Client: What is the starting design, and how does it sit?

Consultant: It is a nanobody against tRNA-specific adenosine deaminase from Bacillota, numbered sequentially along each chain rather than by an antibody scheme. All structures and binding outcomes here are computed, not measured.

Target: MIQADKIRFMREAIKQAKIAFKKGEIPIGAVIVKDGKIIARGRNKREETSLATAHAEIIAINAACKKLKDWRLTGCEMFVTVEPCVMCAGAILNARMKKVYFGAEEIKDGALVNAFAVLKKGSLNWSCPHEGGLLASECAALMVDFFKARRKNSRENI

Starting nanobody: QVQLVETGGGLVQAGGSLRLSCAASGNILSLMVMGWFRQAPGKQRELVAAIYPGGDTEYADSVKGRFTISRDNTKGSVYLQMNSLKPEDTAVYYCAAEQLRRSGSFERYWGRGTQVTVSS

This is the structural model for those sequences.
Amino acid sequence: MIQADKIRFMREAIKQAKIAFKKGEIPIGAVIVKDGKIIARGRNKREETSLATAHAEIIAINAACKKLKDWRLTGCEMFVTVEPCVMCAGAILNARMKKVYFGAEEIKDGALVNAFAVLKKGSLNWSCPHEGGLLASECAALMVDFFKARRKNSRENI
Amino acid sequence: QVQLVETGGGLVQAGGSLRLSCAASGNILSLMVMGWFRQAPGKQRELVAAIYPGGDTEYADSVKGRFTISRDNTKGSVYLQMNSLKPEDTAVYYCAAEQLRRSGSFERYWGRGTQVTVSS
């Protein structure tokens, strides 16, 4: 996939993150691409749905599976604005995703850039190539802006 | 995973200057908010200065015009230039790194602190 296409698809994921931002959700967005076309979109919806698993990646995976009428997303590539957590990394692997591109790194909880390293151990039947840093500054800016609002409303001494 | 080490504290006379340095270990990217906090004896820890990804800065009112925060992304370091120091600036100064987690909670990492003492 050429760099211009990667940027275009990540900007579509960023659009989803902006929708989440406007709705008071942590601004994370995702798209799933097959054969150069976006087949599914997702954004963070935890507050909106009251579902612990309603991450952008899970929403996008489920939508893609429904569109293709197949639980296997072989040949599909995901673009997500923030590094997947362990839950979403597991879902990505389980769905047989061809590759994941992400924007900003999430360094907490041992699922940092290493989220797939834990799942890469030889005991797994499937692995998923991944590439980070795609439009990372733009992706991080959304998180920072949301952080500023949350920091003001919950500003506590340490 | 994230370790922060402060240097540059010490004893200085009122009106003097100090430069604090914070070396970040691990893979701290320029995507985190970096800052300095201070705690005087018997008081709560307070924000002194913060520097955001992209370069925006924030200062406590008590230090505006006297303190400057800066970042060197190539060295992974954050600095606090403290000028026109006053006895009320006496405190332990802590480097901090902050990130909003996907869960919505703030995650903050602290250095061990460096003492700054301003004598009259």
């Amino acid at each position: 996939m050429i760099q211009a296409d990667k940027i275009r698809f990540m900007r579509e994921a960023i659009k989803q993150a902006k929708i989440a931002f406007k709705k008071g959700e942590i601004p994370i967005g995702a798209v799933i691409v097959k054969d150069g076309k976006i087949i599914a979109r997702g954004r963070n919806k935890r507050e909106e749905t009251s579902l612990a698993t309603a991450h952008a990646e899970i929403i996008a995976i489920n939508a893609a599976c429904k569109k293709l009428k197949d639980w296997r997303l072989t040949g599909c590539e995901m673009f997500v604005t923030v590094e997947p957590c362990v839950m979403c990394a597991g879902a990505i692997l389980n769905a047989r995703m061809k590759k994941v591109y992400f924007g900003a790194e999430e360094i907490k909880d041992g699922a940092l850039v290493n989220a797939f390293a834990v799942l890469k151990k030889g005991s797994l039947n499937w692995s998923c190539p991944h590439e980070g840093g795609l439009l990372a500054s733009e992706c991080a800016a959304l998180m920072v802006d949301f952080f500023k609002a949350r920091r003001k409303n919950s500003r506590e001494n340490i | 995973q994230v370790q922060l080490v402060e240097t540059g504290g010490g004893l200085v006379q009122a009106g003097g200057s100090l430069r604090l340095s914070c070396a970040a270990s691990g893979n701290i990217l320029s995507l985190m908010v970096m800052g300095w906090f201070r705690q005087a004896p018997g008081k709560q820890r307070e924000l002194v200065a913060a520097i955001y990804p992209g370069g925006d800065t924030e200062y406590a009112d008590s230090v505006k015009g006297r303190f400057t925060i800066s970042r060197d992304n190539t060295k992974g370091s954050v600095y606090l230039q403290m000028n026109s120091l006053k006895p009320e600036d006496t405190a332990v100064y802590y480097c901090a790194a902050e990130q909003l987690r996907r869960s919505g909670s703030f995650e903050r990492y602290w250095g061990r602190g460096t003492q700054v003492t301003v004598s009259s």

CDR3 makes most of the contacts. Its Arg102 reaches among target Ile28, Val82 and Glu106 to form a salt bridge with Glu57. Nanobody Leu100 and Phe106 rest against the target helix carrying Phe147, as does Tyr52 from CDR2.

Client: What happens with Leu31Gly in CDR1 plus Gly104Met in CDR3?

Consultant: This mutant is predicted to weaken binding, and its placement is uncertain. Leu31 had packed against target Ala136 and Ala140, while the Gly104 backbone hydrogen-bonded to target Arg150. Lost packing or added bulk could be responsible.

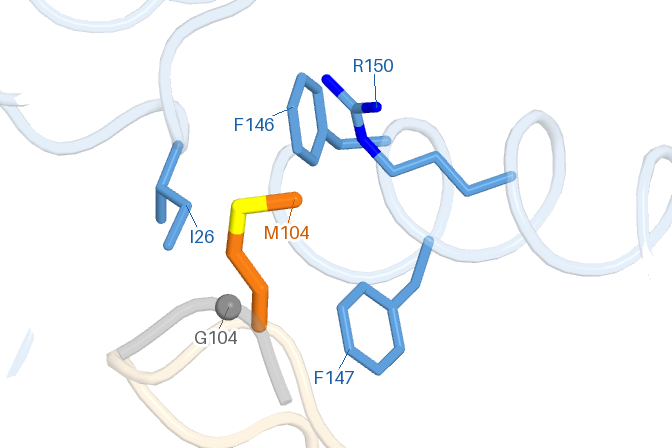
Gly104Met near target Phe147 and Arg150, with the old side chain gray, the new one orange and target residues blue. Only one of the repeated predictions is pictured each time, with dashes for its possible hydrogen bonds; a bond that most other predictions lack is treated as absent in the text.

Client: And Arg102Tyr with Glu107Asp, both in CDR3?

Consultant: Predicted affinity decreases sharply, with no reliable pose. Tyrosine lacks the charge that paired Arg102 with target Glu57, and the shorter aspartate may struggle to keep Glu107's salt bridge to target Lys108.

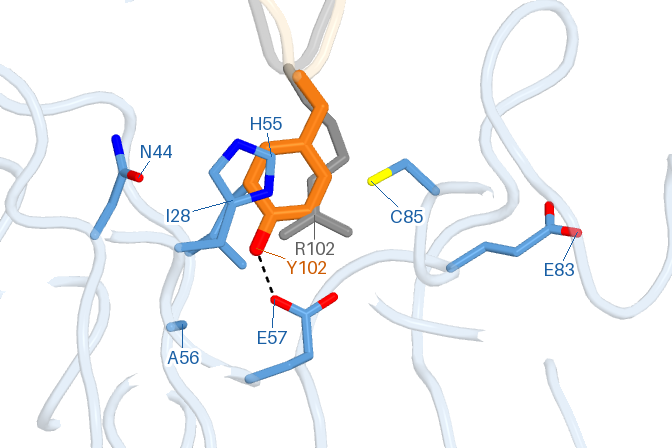
Arg102Tyr with target Ile28, His55 and Glu57.

Client: What about Ser103Gly and Gly104Val?

Consultant: They are predicted to weaken binding greatly, leaving the complex ill-defined. The original residues used their backbones to hydrogen-bond to target Arg46 and Arg150, so a changed loop shape is a plausible cause.

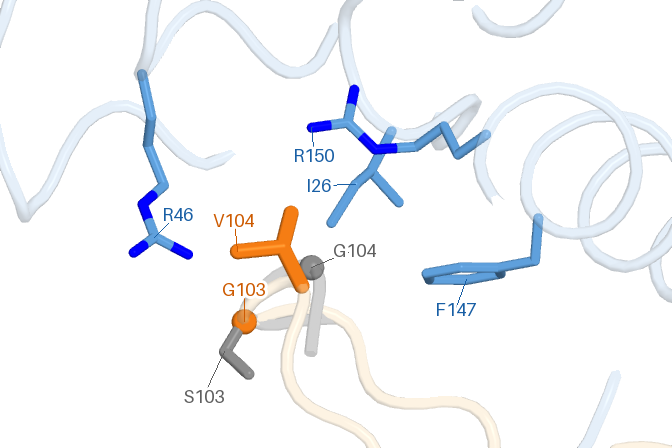
Ser103Gly and Gly104Val near target Arg46 and Arg150.

Client: What does Gln99Arg do in CDR3?

Consultant: Predicted affinity increases, making this the new baseline. Glutamine hydrogen-bonded to the backbone of target Glu105, whereas arginine forms a salt bridge with Glu106, and its charge probably suits that acidic pair. Nanobody Val33 also gains packing against target Phe147, though Met32 loses target Ile107.

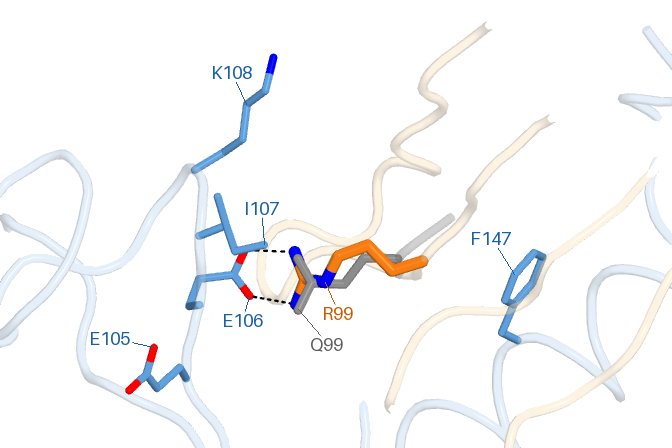
Gln99Arg beside target Glu105 and Glu106.

Client: How do Arg102Phe and Gly104Leu compare with that?

Consultant: A large decrease in affinity is predicted, without a dependable pose. Phenylalanine cannot reproduce Arg102's bonds to target His55, Glu57 and the Glu83 backbone. Gly104 only grazes the target here, but leucine might distort the loop.

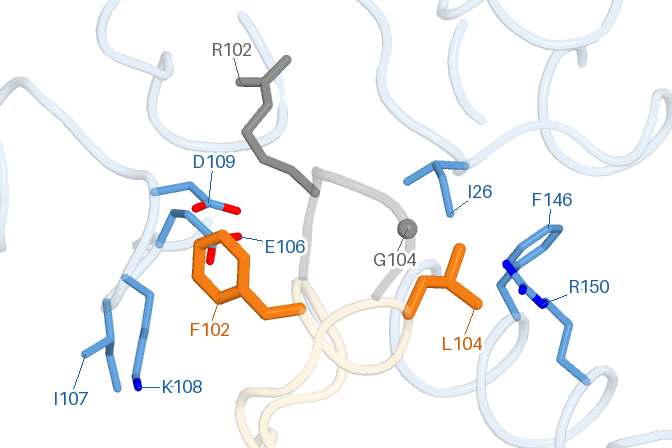
Arg102Phe and Gly104Leu laid onto the earlier pose, with target Ile26, Glu106 and Arg150.

Client: Suppose Arg102Asn comes with Ser103Arg?

Consultant: That is predicted to weaken binding severely, and the docking is unresolved. Asparagine is short and neutral, and an arginine one position along apparently cannot stand in at target Glu57. It might also repel target Arg46, which bonded to Ser103's backbone.

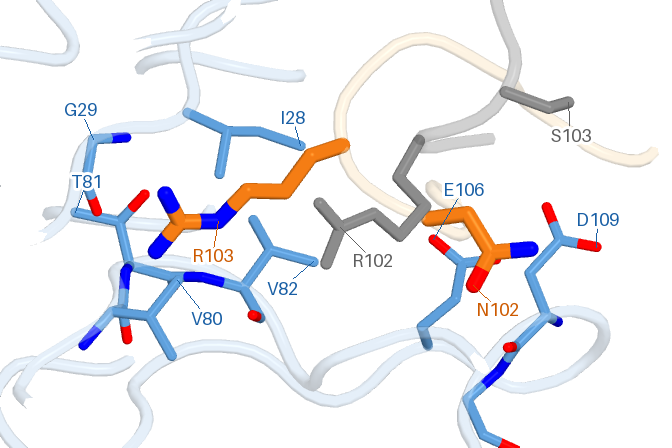
Arg102Asn and Ser103Arg laid onto the earlier pose, with target Ile28, Val82 and Asp109.

Client: And Arg101Tyr with Gly104Asp?

Consultant: Predicted affinity falls steeply, and no trustworthy arrangement emerges. Tyrosine gives up Arg101's salt bridge to target Asp109. Aspartate might seem suited to nearby target Arg46 and Arg150, but the loop may need glycine's flexibility.

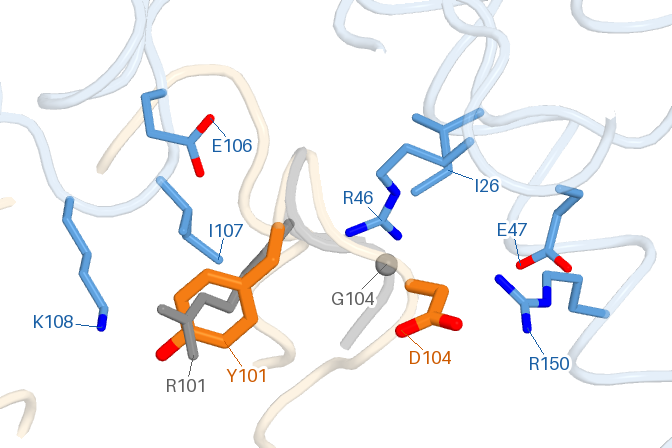
Arg101Tyr and Gly104Asp with target Arg46, Lys108 and Arg150.

Client: What about Gly54Asp in CDR2 with Glu98Thr in CDR3?

Consultant: The pair is predicted to strengthen binding and joins the baseline. Gly54 had no stable contact, while aspartate forms a salt bridge with target Lys148, despite lying near target Asp145. Thr98 keeps the packing on target Phe147 and adds Ile158. Glu98's salt bridge to target Arg151 goes, but nanobody Glu58 takes it over. Either substitution could account for the gain.

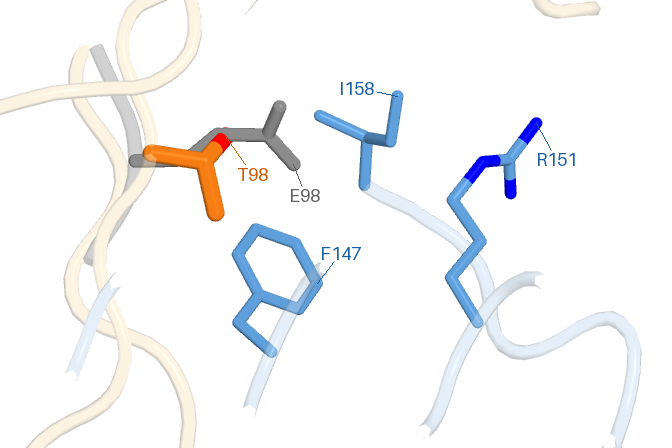
Glu98Thr with target Phe147, Arg151 and Ile158.

Client: How does Tyr52Ser fare?

Consultant: Predicted affinity decreases. Tyrosine lay against target Lys148, which serine scarcely reaches. The pose shifts, giving CDR1 new contacts but breaking Asp54's salt bridge, so the larger side chain may help seat CDR2.

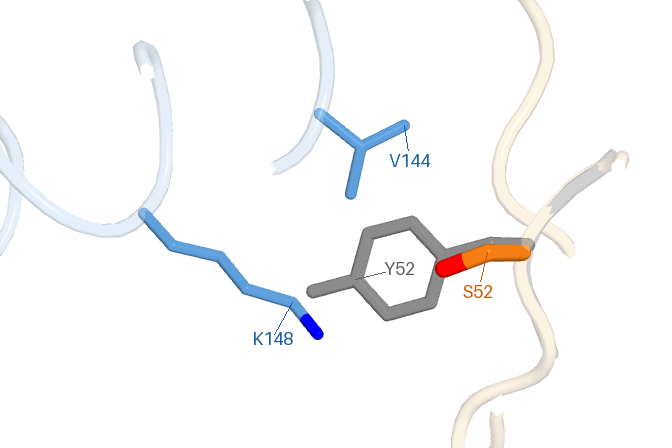
Tyr52Ser near target Val144 and Lys148, with the old binder laid onto the new pose.

Client: And Asp56His in CDR2 with Leu100Gly?

Consultant: These are predicted to weaken binding considerably, with the nanobody's position in doubt. Histidine removes the negative charge that paired Asp56 with target Lys148, and glycine removes the hydrophobic side chain covering target Phe146 and Phe147.

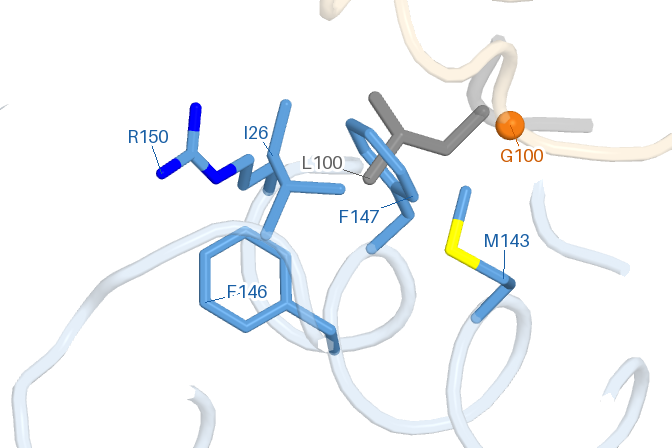
Leu100Gly beside target Phe146 and Phe147.

Client: What does Tyr52Leu give?

Consultant: A large drop in predicted affinity. Leucine still packs on target Lys148, and although nanobody Val33 loses target Ile158, the contacts do not explain so big an effect.

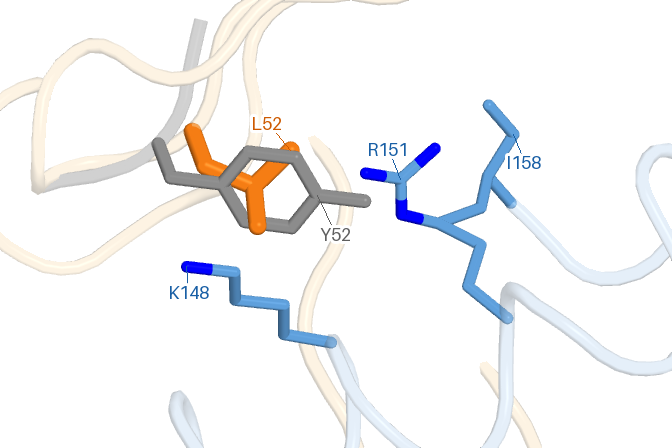
Tyr52Leu with target Lys148, Arg151 and Ile158.

Client: And Tyr52Val with Tyr109Glu in CDR3?

Consultant: Predicted affinity again decreases greatly, this time without a credible pose. Valine may be too short for tyrosine's contact with target Lys148. Tyr109 only brushed target Lys108, and glutamate's share of the loss is unknown.

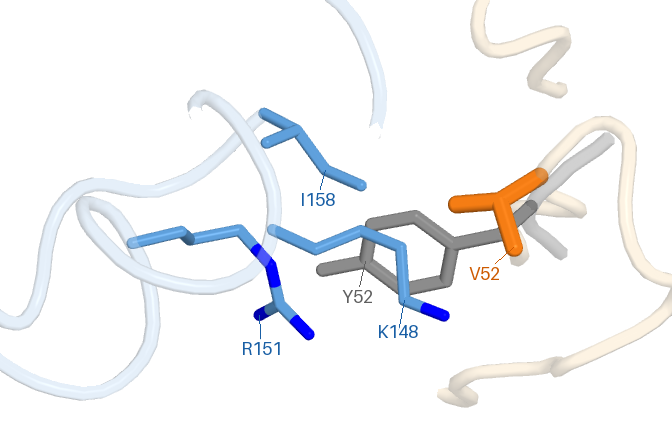
Tyr52Val near target Lys148 and Arg151.

Client: What happens with Leu100Ile and Ser103Lys?

Consultant: The mutant is predicted to weaken binding markedly, and its orientation is unsettled. Isoleucine branches earlier than leucine and may fit target Phe146 and Phe147 poorly. Ser103 hydrogen-bonded to target Arg46 and Asp109, where lysine could be too long.

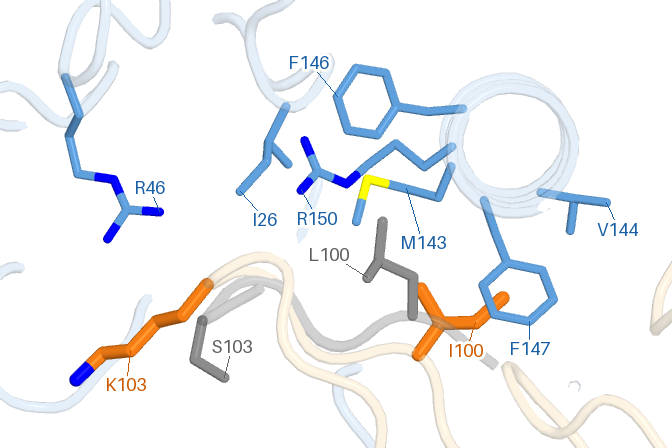
Leu100Ile and Ser103Lys with target Arg46, Phe146 and Phe147.

Client: How about Leu31Tyr with Phe106Lys?

Consultant: Predicted affinity increases greatly, and both enter the baseline. Position 31 only skims target Ala140 and Val144, before and after. Lys106 keeps phenylalanine's packing on target Phe147 while adding a salt bridge to Glu156 and a hydrogen bond to the Asn157 backbone. That suggests lysine matters more, though no mutant separates the two.

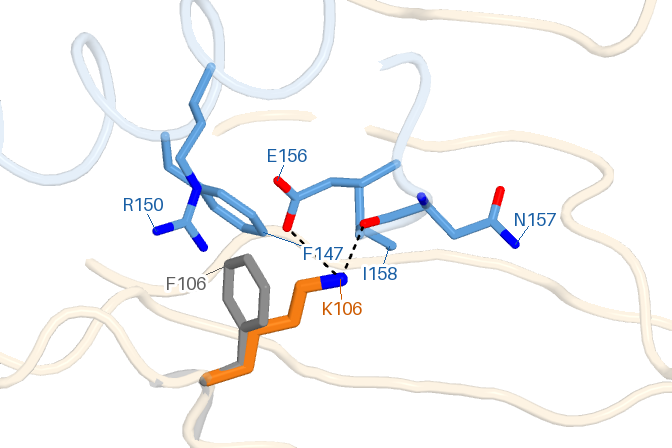
Phe106Lys with target Phe147, Glu156 and Asn157.

Client: And Thr98Leu?

Consultant: It is predicted to weaken binding substantially. Leucine touches target Phe147 and Ile158 just as threonine did, but nanobody Ala50 loses Ile158, and nanobody Glu107 approaches the like-charged target Glu106. The extra bulk may nudge the interface out of register.

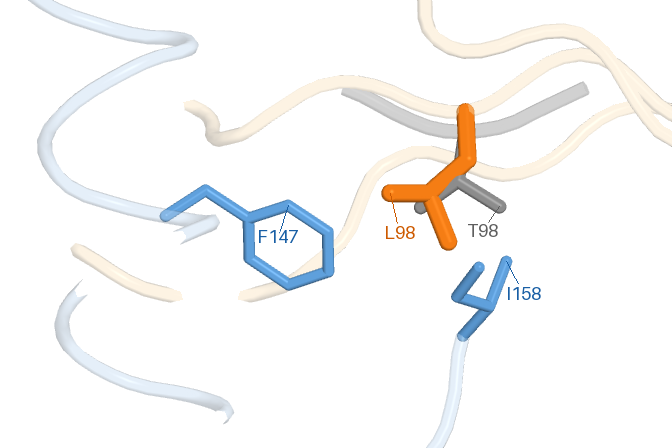
Thr98Leu with target Phe147 and Ile158.

Client: What of Glu58Trp in CDR2 with Arg108Phe in CDR3?

Consultant: Predicted affinity decreases by a wide margin. Glu58's salt bridge to target Arg151 and Arg108's hydrogen bond to the target Ile158 backbone both become simple packing. The rings apparently do not compensate for those polar bonds.

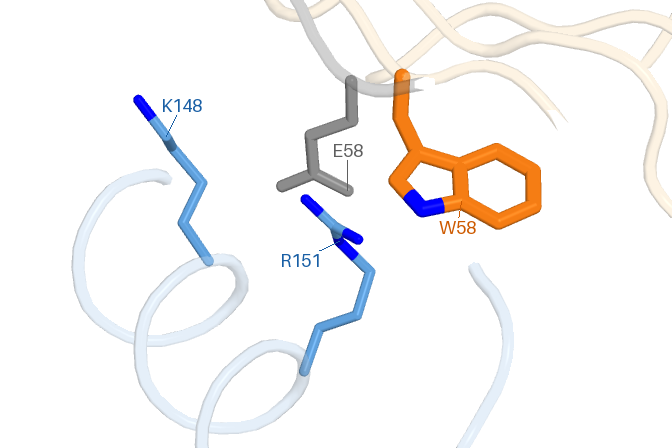
Glu58Trp near target Lys148 and Arg151.

Client: And Tyr52Glu with Glu58Gln?

Consultant: Together they are predicted to strengthen binding, and both are kept. Glu52 preserves tyrosine's packing on target Lys148 and replaces its hydrogen bond to Arg151 with a salt bridge. Gln58 gives up its own bridge to that arginine and lightly touches target Asn157. The charge may be better placed at 52, whose long polar side chain offers what serine, leucine and valine could not.

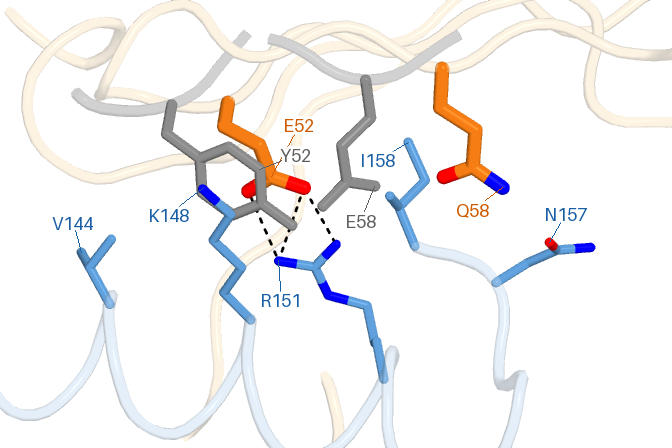
Tyr52Glu and Glu58Gln with target Lys148, Arg151 and Asn157.

Client: Which design is best overall?

Consultant: This latest mutant, which carries Leu31Tyr, Tyr52Glu, Gly54Asp, Glu58Gln, Glu98Thr, Gln99Arg and Phe106Lys. Its interface is modelled with confidence, and its predicted affinity is far above the starting design's.

Final nanobody: QVQLVETGGGLVQAGGSLRLSCAASGNILSYMVMGWFRQAPGKQRELVAAIEPDGDTQYADSVKGRFTISRDNTKGSVYLQMNSLKPEDTAVYYCAATRLRRSGSKERYWGRGTQVTVSS

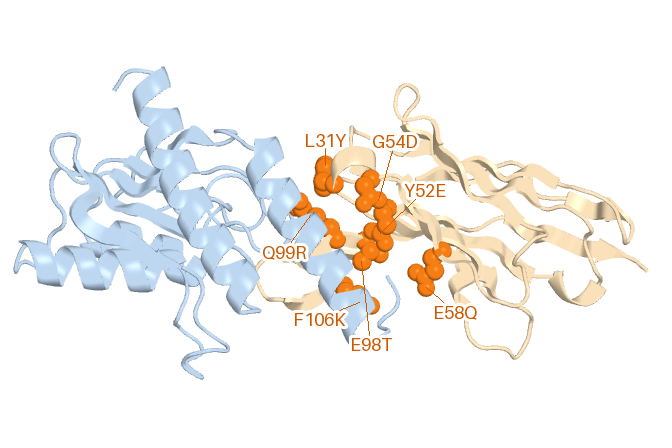
The final complex, with the target pale blue, the nanobody pale orange and side chains that differ from the start as orange spheres.

Client: So what does this target want from a binder?

Consultant: The predictions favor a CDR3 that keeps Arg102 reaching target Glu57, Leu100 against target Phe146 and Phe147, and small residues at 103 and 104. Mutants altering these always carried two substitutions and gave uncertain poses, so the individual requirements are inferred.

Around that core, they favor acidic side chains at 52, 54 and 56 facing target Lys148 and Arg151, lysine at 106 reaching target Glu156, and compact threonine at 98 against target Phe147 and Ile158. Arginine is favored at 99, although in the final model it bonds to the target Glu105 backbone rather than bridging to Glu106.

They argue against serine or aliphatic residues at 52, leucine at 98, bulk at 103 and 104, and exchanging charged contacts for aromatic rings.